Nanobody side chains at a charged surface of a DUF3368 protein

This site on a bacterial DUF3368 domain-containing protein asks a binder to cover nonpolar side chains that lie among arginines, lysines and acidic residues. Burying the former is favorable, but each charge stripped of water needs a new partner. All structures and binding effects described here are computed predictions, and none has been measured.

Target sequence: MPERTVISNTSPILYLHQVGHLDLLRRLYARILVPSSVRDELRAGAERRVDVPELSGLAWIEVRKLPSEPLPPAVEKLGAGEAGAIYLGLRHQPCLLLLDDLPARRIASELGLTRTGTLGILIKAKQRGLIAAVAPVLKELATTTMWLGEDLIAAVLAEAGEGPSTDA

Starting nanobody: QVQLVESGGGLVQAGGSLRLSCAASGFTFSLSTMAWYRQAPGKQRELVAAIDTRGSTIYADFVKGRFTISRGNAKNTVYLQMNSLSVEDTAVYYCATENDLELLENTTYWGQGTQVTVSS

Computed backbone of the complex, before any changes:
């Protein structure tokens, strides 16, 4: 199979870092690209005392400078990180975009770009034996700014094979 | 198999309201983005509204606050409340779904559609 270029927006990096699992991205994908706009968003977060990773120490995360020309009209309403990630995806196909938010995921879908989000990454990591269970990580994610409803949590656990036991 | 069954369409006077429903089965509804699209004769299918697994929503610019998408995860149903309808809203309305874990363009599933006709 051809190797996919994996490109991340800010939120999967941020949330996985905050729950101590940023290394999952390296173990699943070996190398990821981030647009310079994502790096800038993380720097802005650091200035506001958000717990963010230091990308310069992570050789497996490659920052790509975005061109000075305007980005395509399709992404003009998105945040800078999302617009940058989709732009890089268009230029580096086949790709996998790491995106959490609905507007960006819809535009990526309309452009024919493969995408996943933080929760899909956790399910994949368990399937690959990189974590023993998704449930403890979801518990930690619930302490971040990521919004997780009870029915979404239950559905993710069921998909991961961690649903409630009827024998309990 | 994935099934999406739309209902609630029909004939309505301009200024009126309709509520569309889409009953879903054959997939994990709670892990899927749900959407409404529409297609008028001779036009391309266009997004009307979408709602993700976390309840976040987007609307096409032409909706202008007149429509509301919602989901009942316990009932595996997505809704479109359509108010202040005009002749330009006449179309077949389609329910659509995509799984939120890893999405490819070819994983969109479509319902059969329900006709909405707005008379002046």
């Amino acid at each position: 199979m051809p190797e996919r270029t994996v490109i991340s927006n800010t939120s999967p990096i941020l949330y996985l870092h905050q729950v101590g699992h940023l290394d999952l991205l390296r173990r699943l994908y070996a190398r990821i690209l981030v647009p310079s706009s994502v790096r800038d968003e993380l720097r802005a977060g650091a200035e506001r005392r958000v717990d963010v990773p230091e990308l310069s120490g992570l050789a497996w995360i490659e920052v790509r400078k975005l061109p000075s020309e305007p980005l395509p009209p399709a992404v003009e309403k998105l945040g800078a990180g999302e617009a940058g990630a989709i732009y890089l995806g268009l230029r580096h196909q086949p790709c996998l975009l790491l995106l959490d938010d609905l507007p960006a995921r819809r535009i990526a879908s309309e452009l024919g770009l493969t995408r996943t989000g933080t929760l899909g990454i956790l399910i994949k990591a368990k399937q690959r034996g990189l974590i023993a269970a998704v449930a403890p990580v979801l518990k930690e994610l619930a302490t971040t700014t990521m919004w997780l409803g009870e029915d979404l949590i239950a559905a993710v656990l069921a998909e991961a094979g961690e649903g409630p036991s009827t024998d309990a | 198999q994935v099934q999406l069954v739309e209902s609630g369409g029909g004939l309505v006077q301009a200024g009126g309201s309709l509520r569309l429903s889409c009953a879903a089965s054959g997939f994990t509804f709670s892990l899927s983005t749900m959407a409404w699209y529409r297609q008028a004769p001779g036009k391309q299918r266009e997004l009307v509204a979408a709602i993700d697994t976390r309840g976040s929503t987007i609307y096409a610019d032409f909706v202008k606050g007149r429509f509301t998408i919602s989901r009942g995860n316990a009932k595996n149903t997505v809704y479109l409340q359509m108010n202040s309808l005009s002749v330009e809203d006449t179309a077949v309305y389609y329910c659509a779904t995509e799984n939120d874990l890893e999405l490819l363009e070819n994983t969109t599933y479509w319902g059969q559609g329900t006709q909405v006709t707005v008379s002046s």

In the starting model, the binder's CDR2 covers target L102, CDR1 rests on the helix around target A155, and acidic CDR3 residues meet target arginines. Mutations always refer to the binder. Each variant is made from and compared with the template, the best design so far.

As far as predicted binding goes, I51V+D100S is strongly detrimental. In the template, CDR2 residue I51 only grazes target L102, and CDR3 residue D100 hydrogen-bonds through its backbone to target R105. Serine retains that backbone, so these contacts do not explain why the variant lacks a reliable pose.

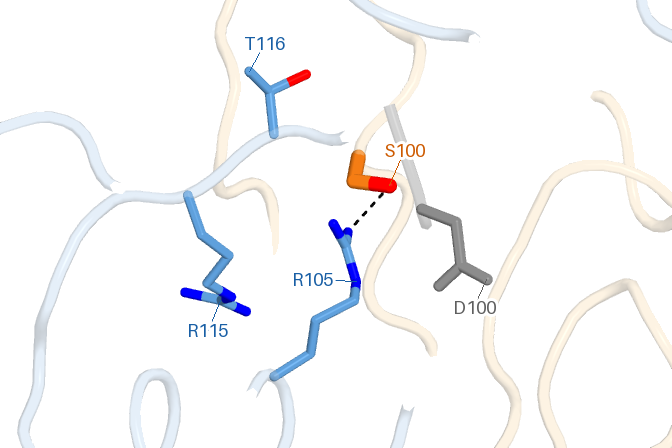
D100S beside target R105, R115 and T116, with the old side chain gray, the new one orange and target residues blue. Here and below, any dashes link polar atoms that lie close in one sampled model; some don't hold up in repeat predictions, and the text doesn't count them.

D100E+E102P is predicted to be a much worse binder. The template's E102, in CDR3, forms a salt bridge with target R4 and lies against target L96 and T116. Proline removes that charge and restricts the backbone, while glutamate lengthens side chain 100. Either could unsettle the loop, and no dependable complex emerges.

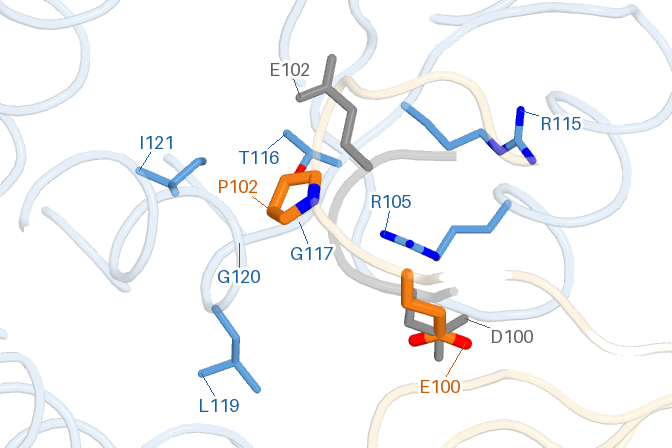
D100E+E102P laid onto the template's pose, near target R105, R115 and T116.

Once E98W+L104V is introduced, the modelled binder is neither clearly tighter nor weaker. CDR3 position 98 trades salt bridges to target R106 and R115, and a hydrogen bond to target S109, for packing against the same residues, which may compensate. Binder V104 brushes target T114, and binder N106 gains contact with target L113. The template is unchanged.

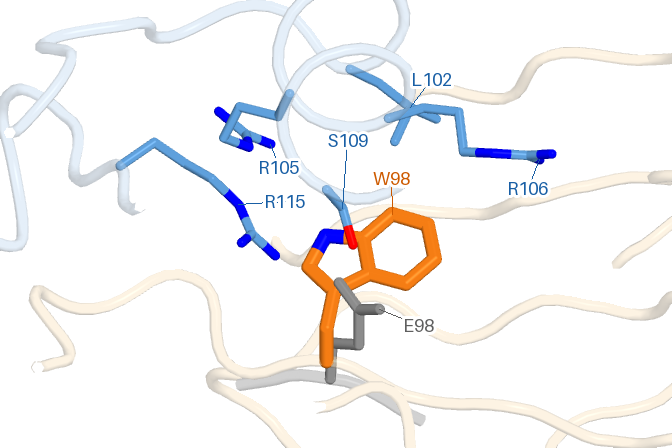
E98W among target R106, S109 and R115.

For R54K+D100S, predicted binding is far lower. In the template, CDR2 residue R54 pairs with target D101, hydrogen-bonds to the backbone of target D100 and leans on target W147. Lysine keeps the charge without the flat guanidinium group, but the pose is uncertain and D100S may be responsible.

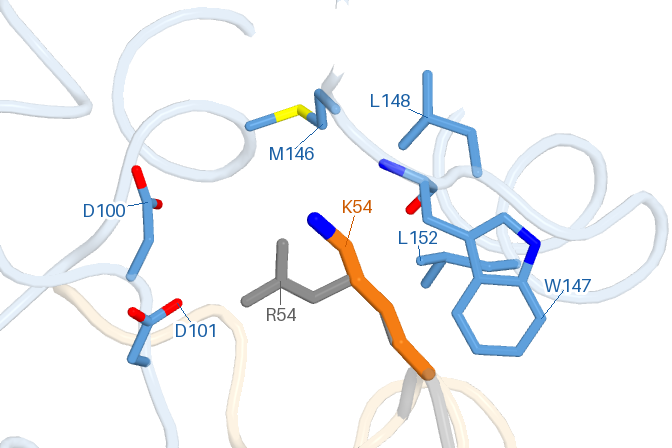
R54K laid onto the template's pose, near target D100, D101 and W147.

In terms of computed binding, T53W+E98D is very harmful. Tryptophan adds bulk in CDR2 where T53 just reaches target L152, and aspartate may be too short for the salt bridges of binder E98. Without a trustworthy pose, neither effect can be checked.

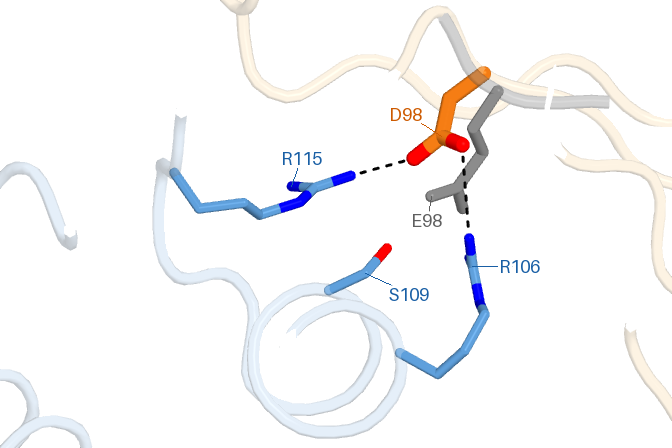
E98D with target R106, S109 and R115.

I58E+E102R is expected to bind far less well. CDR2 residue I58 originally covers target L102, P103 and R106. The variant cannot be placed reliably, but reversing the charge at binder position 102 plausibly turns attraction to target R4 into repulsion.

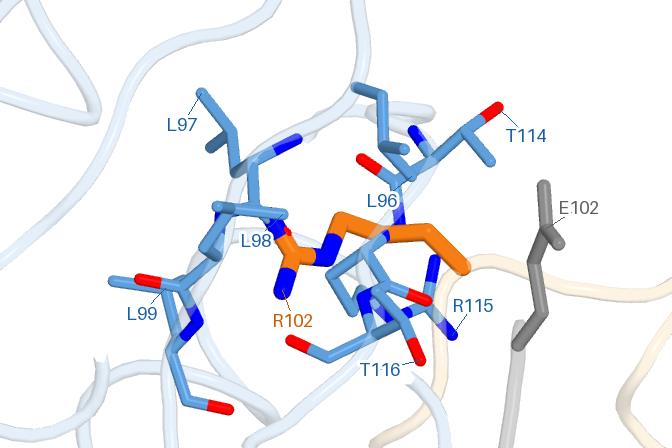
E102R laid onto the template's pose, near target L96, R115 and T116.

With T33Q+I58P, the nanobody becomes a much weaker binder in the prediction. CDR1 residue T33 lightly touches target L102 and R106, which binder I58 also contacts. Glutamine might crowd this patch and proline might distort the backbone, though no settled pose shows either.

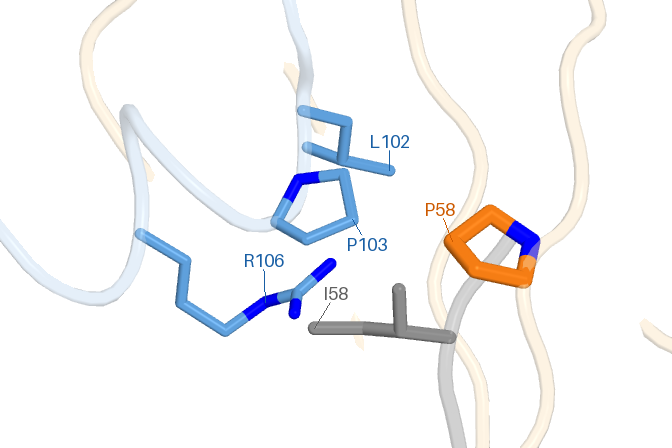
I58P with target L102, P103 and R106.

For E98F+E105Y, computed binding drops sharply. Phenylalanine cannot make the salt bridges of binder E98, while E105, also in CDR3, has no lasting target contact to lose. The pose is unresolved, leaving unexplained why this pair fares so differently from E98W+L104V.

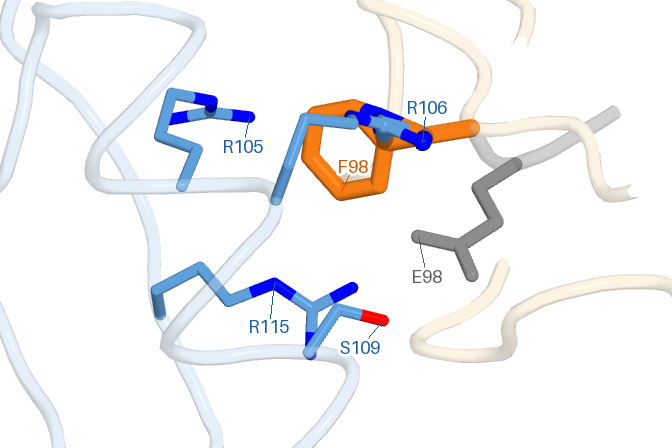
E98F with target R106, S109 and R115.

Where predicted binding is concerned, T33L+L101Y is highly detrimental. In the template, CDR3 residue L101 fits against target I123 and E159. Both mutations enlarge side chains at the interface, so crowding is one possible reason that no convincing complex forms.

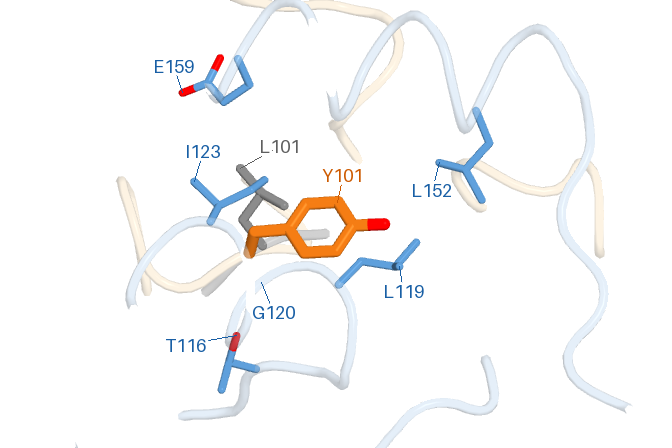
L101Y near target L119, I123 and E159.

R54G+L104V is modelled as a far poorer binder. Glycine removes the side chain that reaches target D100, D101 and W147 and makes CDR2 more flexible, and the variant has no reliable pose. Binder L104 lacks a stable contact and L104V is tolerated alongside E98W, so suspicion falls on R54G.

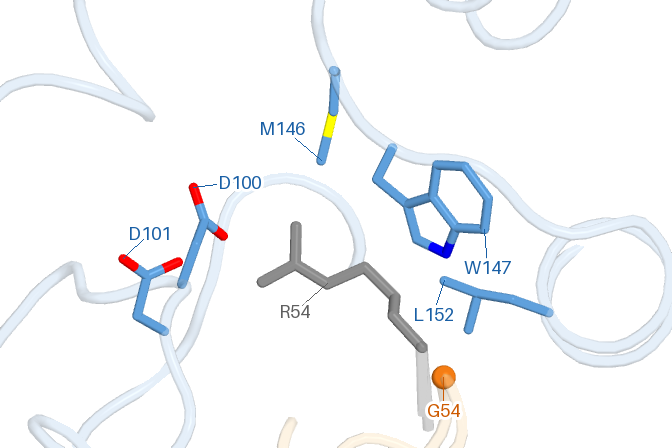
R54G near target D100, D101 and W147.

Once T53Y+E105L is introduced, the binder is predicted to be tighter. Binder Y53 packs against target R105, L119 and L152, where threonine only skims the last, while position 105 still has no steady partner. CDR3 also shifts: D100 gains a salt bridge to target R115, L101 leaves target I123 and E159 for target G120, and L103 reaches target E159. Framework D61 loses its salt bridge to target K77. Either the ring's packing or the loop's adjustment could supply the gain. This variant becomes the template.

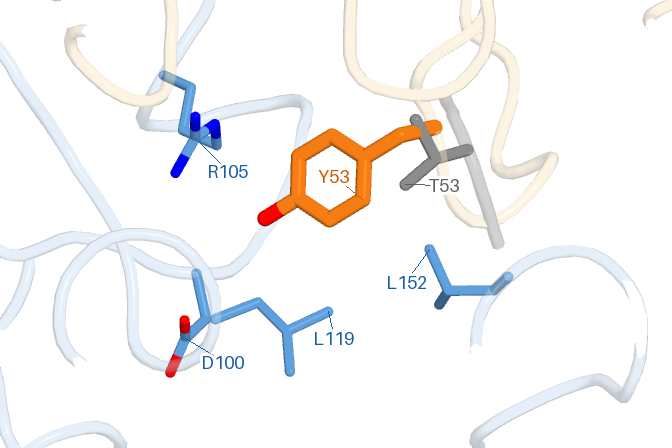
T53Y among target R105, L119 and L152.

For E98W+E102T, expected binding is much lower. Binder T102 lies against target E159, giving up the glutamate's contacts with target R4 and L96. Binder W98 replaces salt bridges with packing on target L102, R106 and S109, and framework Y37 loses its hydrogen bond to target R106. Since E98W is tolerated earlier, losing E102 seems the likelier cause.

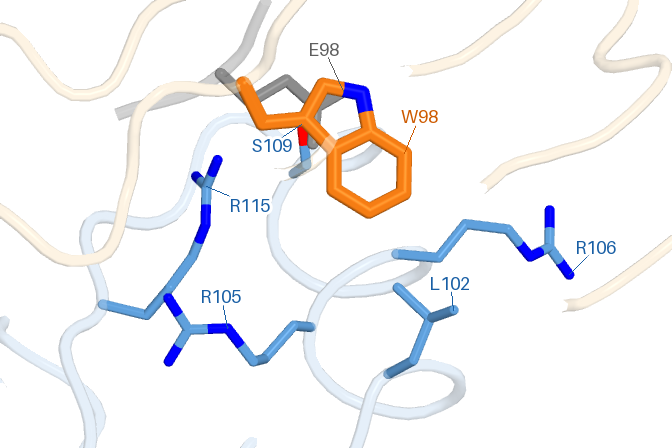
E98W with target L102, R106 and S109.

As far as modelled binding goes, I58E+E98W is beneficial. Binder E58 keeps the packing against target L102 and R106, adds target P103, and forms a salt bridge with target R106. Binder W98 gives up its predecessor's salt bridges and lies against target R106 and S109, so the pair may work by giving that arginine both a new countercharge and an aromatic neighbor. Binder D61 regains target K77 and binder T108 hydrogen-bonds to target S109, although binder T28 and Y37 lose hydrogen bonds. Both mutations join the template.

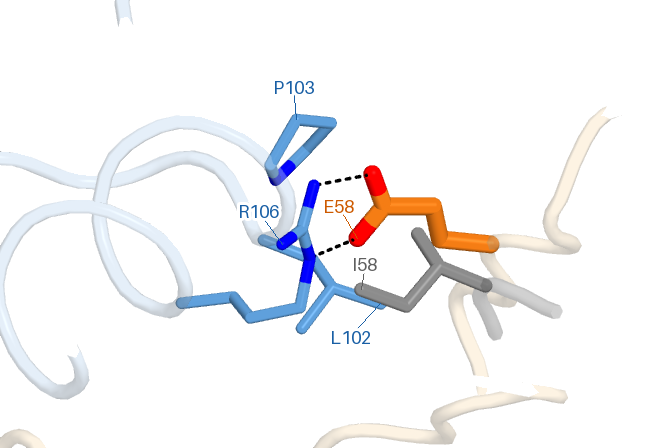
I58E with target L102, P103 and R106.

E58K+E102G is predicted to be a far worse binder. It removes the acids that pair with target R106 and R4, and no credible pose remains. Lysine may be repelled by target R106, and glycine may loosen CDR3.

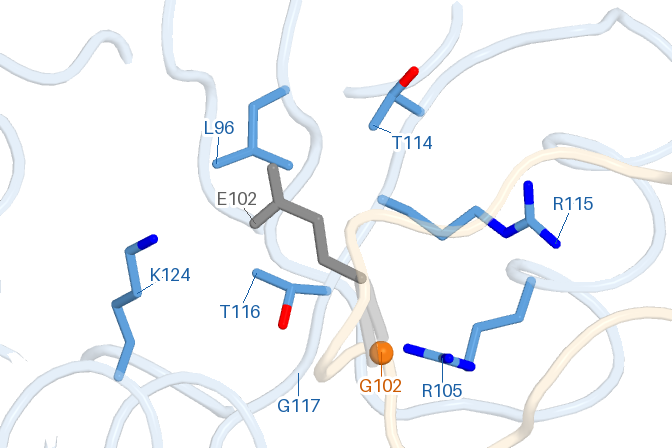
E102G near target L96, R115 and T116.

After L101N+E102F, the computed interaction is much weaker. Binder position 101 moves from target G120 to T116, while F102 settles on target G120 and I123, abandoning target R4 and L96. Binder D100 gains a salt bridge to target R105, but binder Y53 loses its hold on that arginine. The new contacts apparently cannot replace the old.

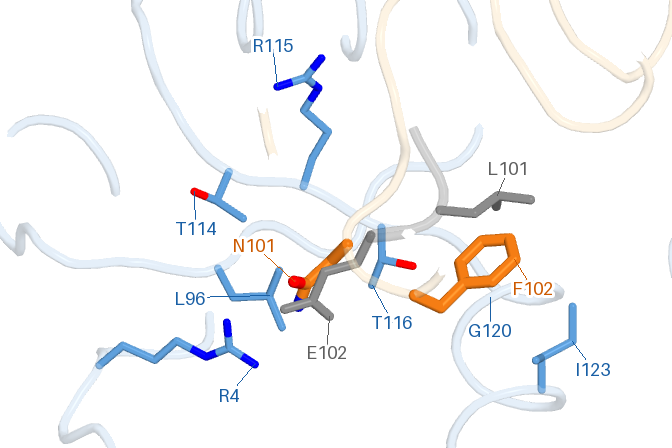
L101N+E102F with target R4, L96, T116, G120 and I123.

For S30K+T33D, predicted binding is about steady. In CDR1, K30 packs more fully against target A155, and D33 rests on target L102 and forms a salt bridge with target R105. Binder Y53 loses its hydrogen bond to that arginine, perhaps offsetting the gains. Neither mutation is kept.

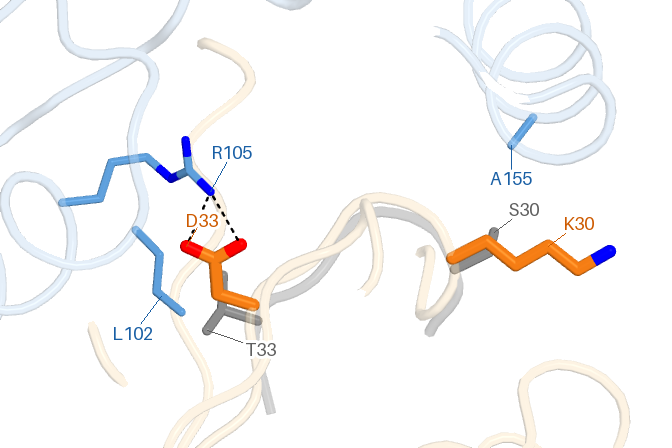
S30K+T33D with target L102, R105 and A155.

In terms of predicted binding, Y53T+R54M is beneficial. The restored T53 keeps contact with target L152 but gives up target R105. Binder M54 exchanges the arginine's polar links to target D100 and D101 for packing against target M146 and L152, and framework N73 gains a hydrogen bond to target D151. Flexible, nonpolar methionine plausibly suits this patch, though its effect is not isolated. The variant becomes the template.

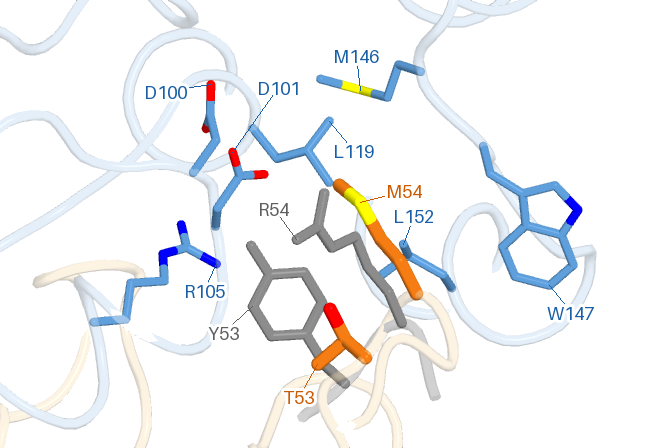
Y53T+R54M with target D101, R105, M146 and L152.

The best design overall carries R54M+I58E+E98W+E105L and is predicted to bind far better than the start, with a confidently modelled interface.

Final sequence: QVQLVESGGGLVQAGGSLRLSCAASGFTFSLSTMAWYRQAPGKQRELVAAIDTMGSTEYADFVKGRFTISRGNAKNTVYLQMNSLSVEDTAVYYCATWNDLELLLNTTYWGQGTQVTVSS

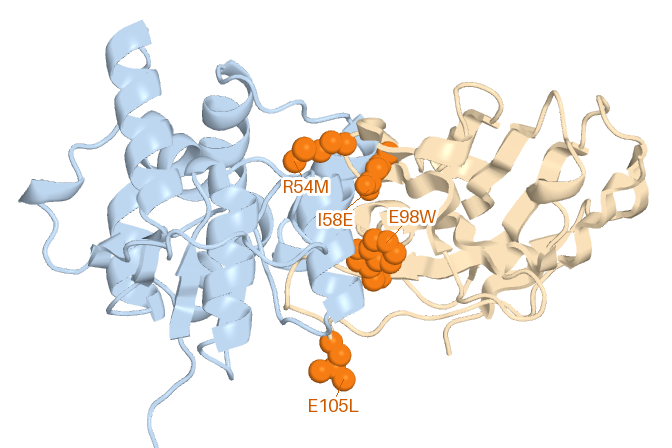
The whole final complex, with the target pale blue, the binder pale orange and side chains that differ from the start as orange spheres.

The predictions favor a binder that answers this target's positive charges with acids: E102 for target R4, D100 for target R115, E58 for target R106 and D61 for target K77. Alongside E58, they favor tryptophan at 98, against target R106 and S109. Near target M146 and L152, they favor a small threonine at 53 paired with methionine at 54. Binder L31 and L103 add nonpolar contact around target V156 and I123, respectively, while L105 has no evident direct role.

The clearest thing to avoid is replacing binder E102, since every variant that does so is predicted to bind far worse. Changes at binder D100 or L101 also fare badly, as do proline or lysine at 58, glycine or lysine at 54, and aspartate or phenylalanine at 98. All of these come paired with another mutation, so the warnings apply most firmly to the combinations tried.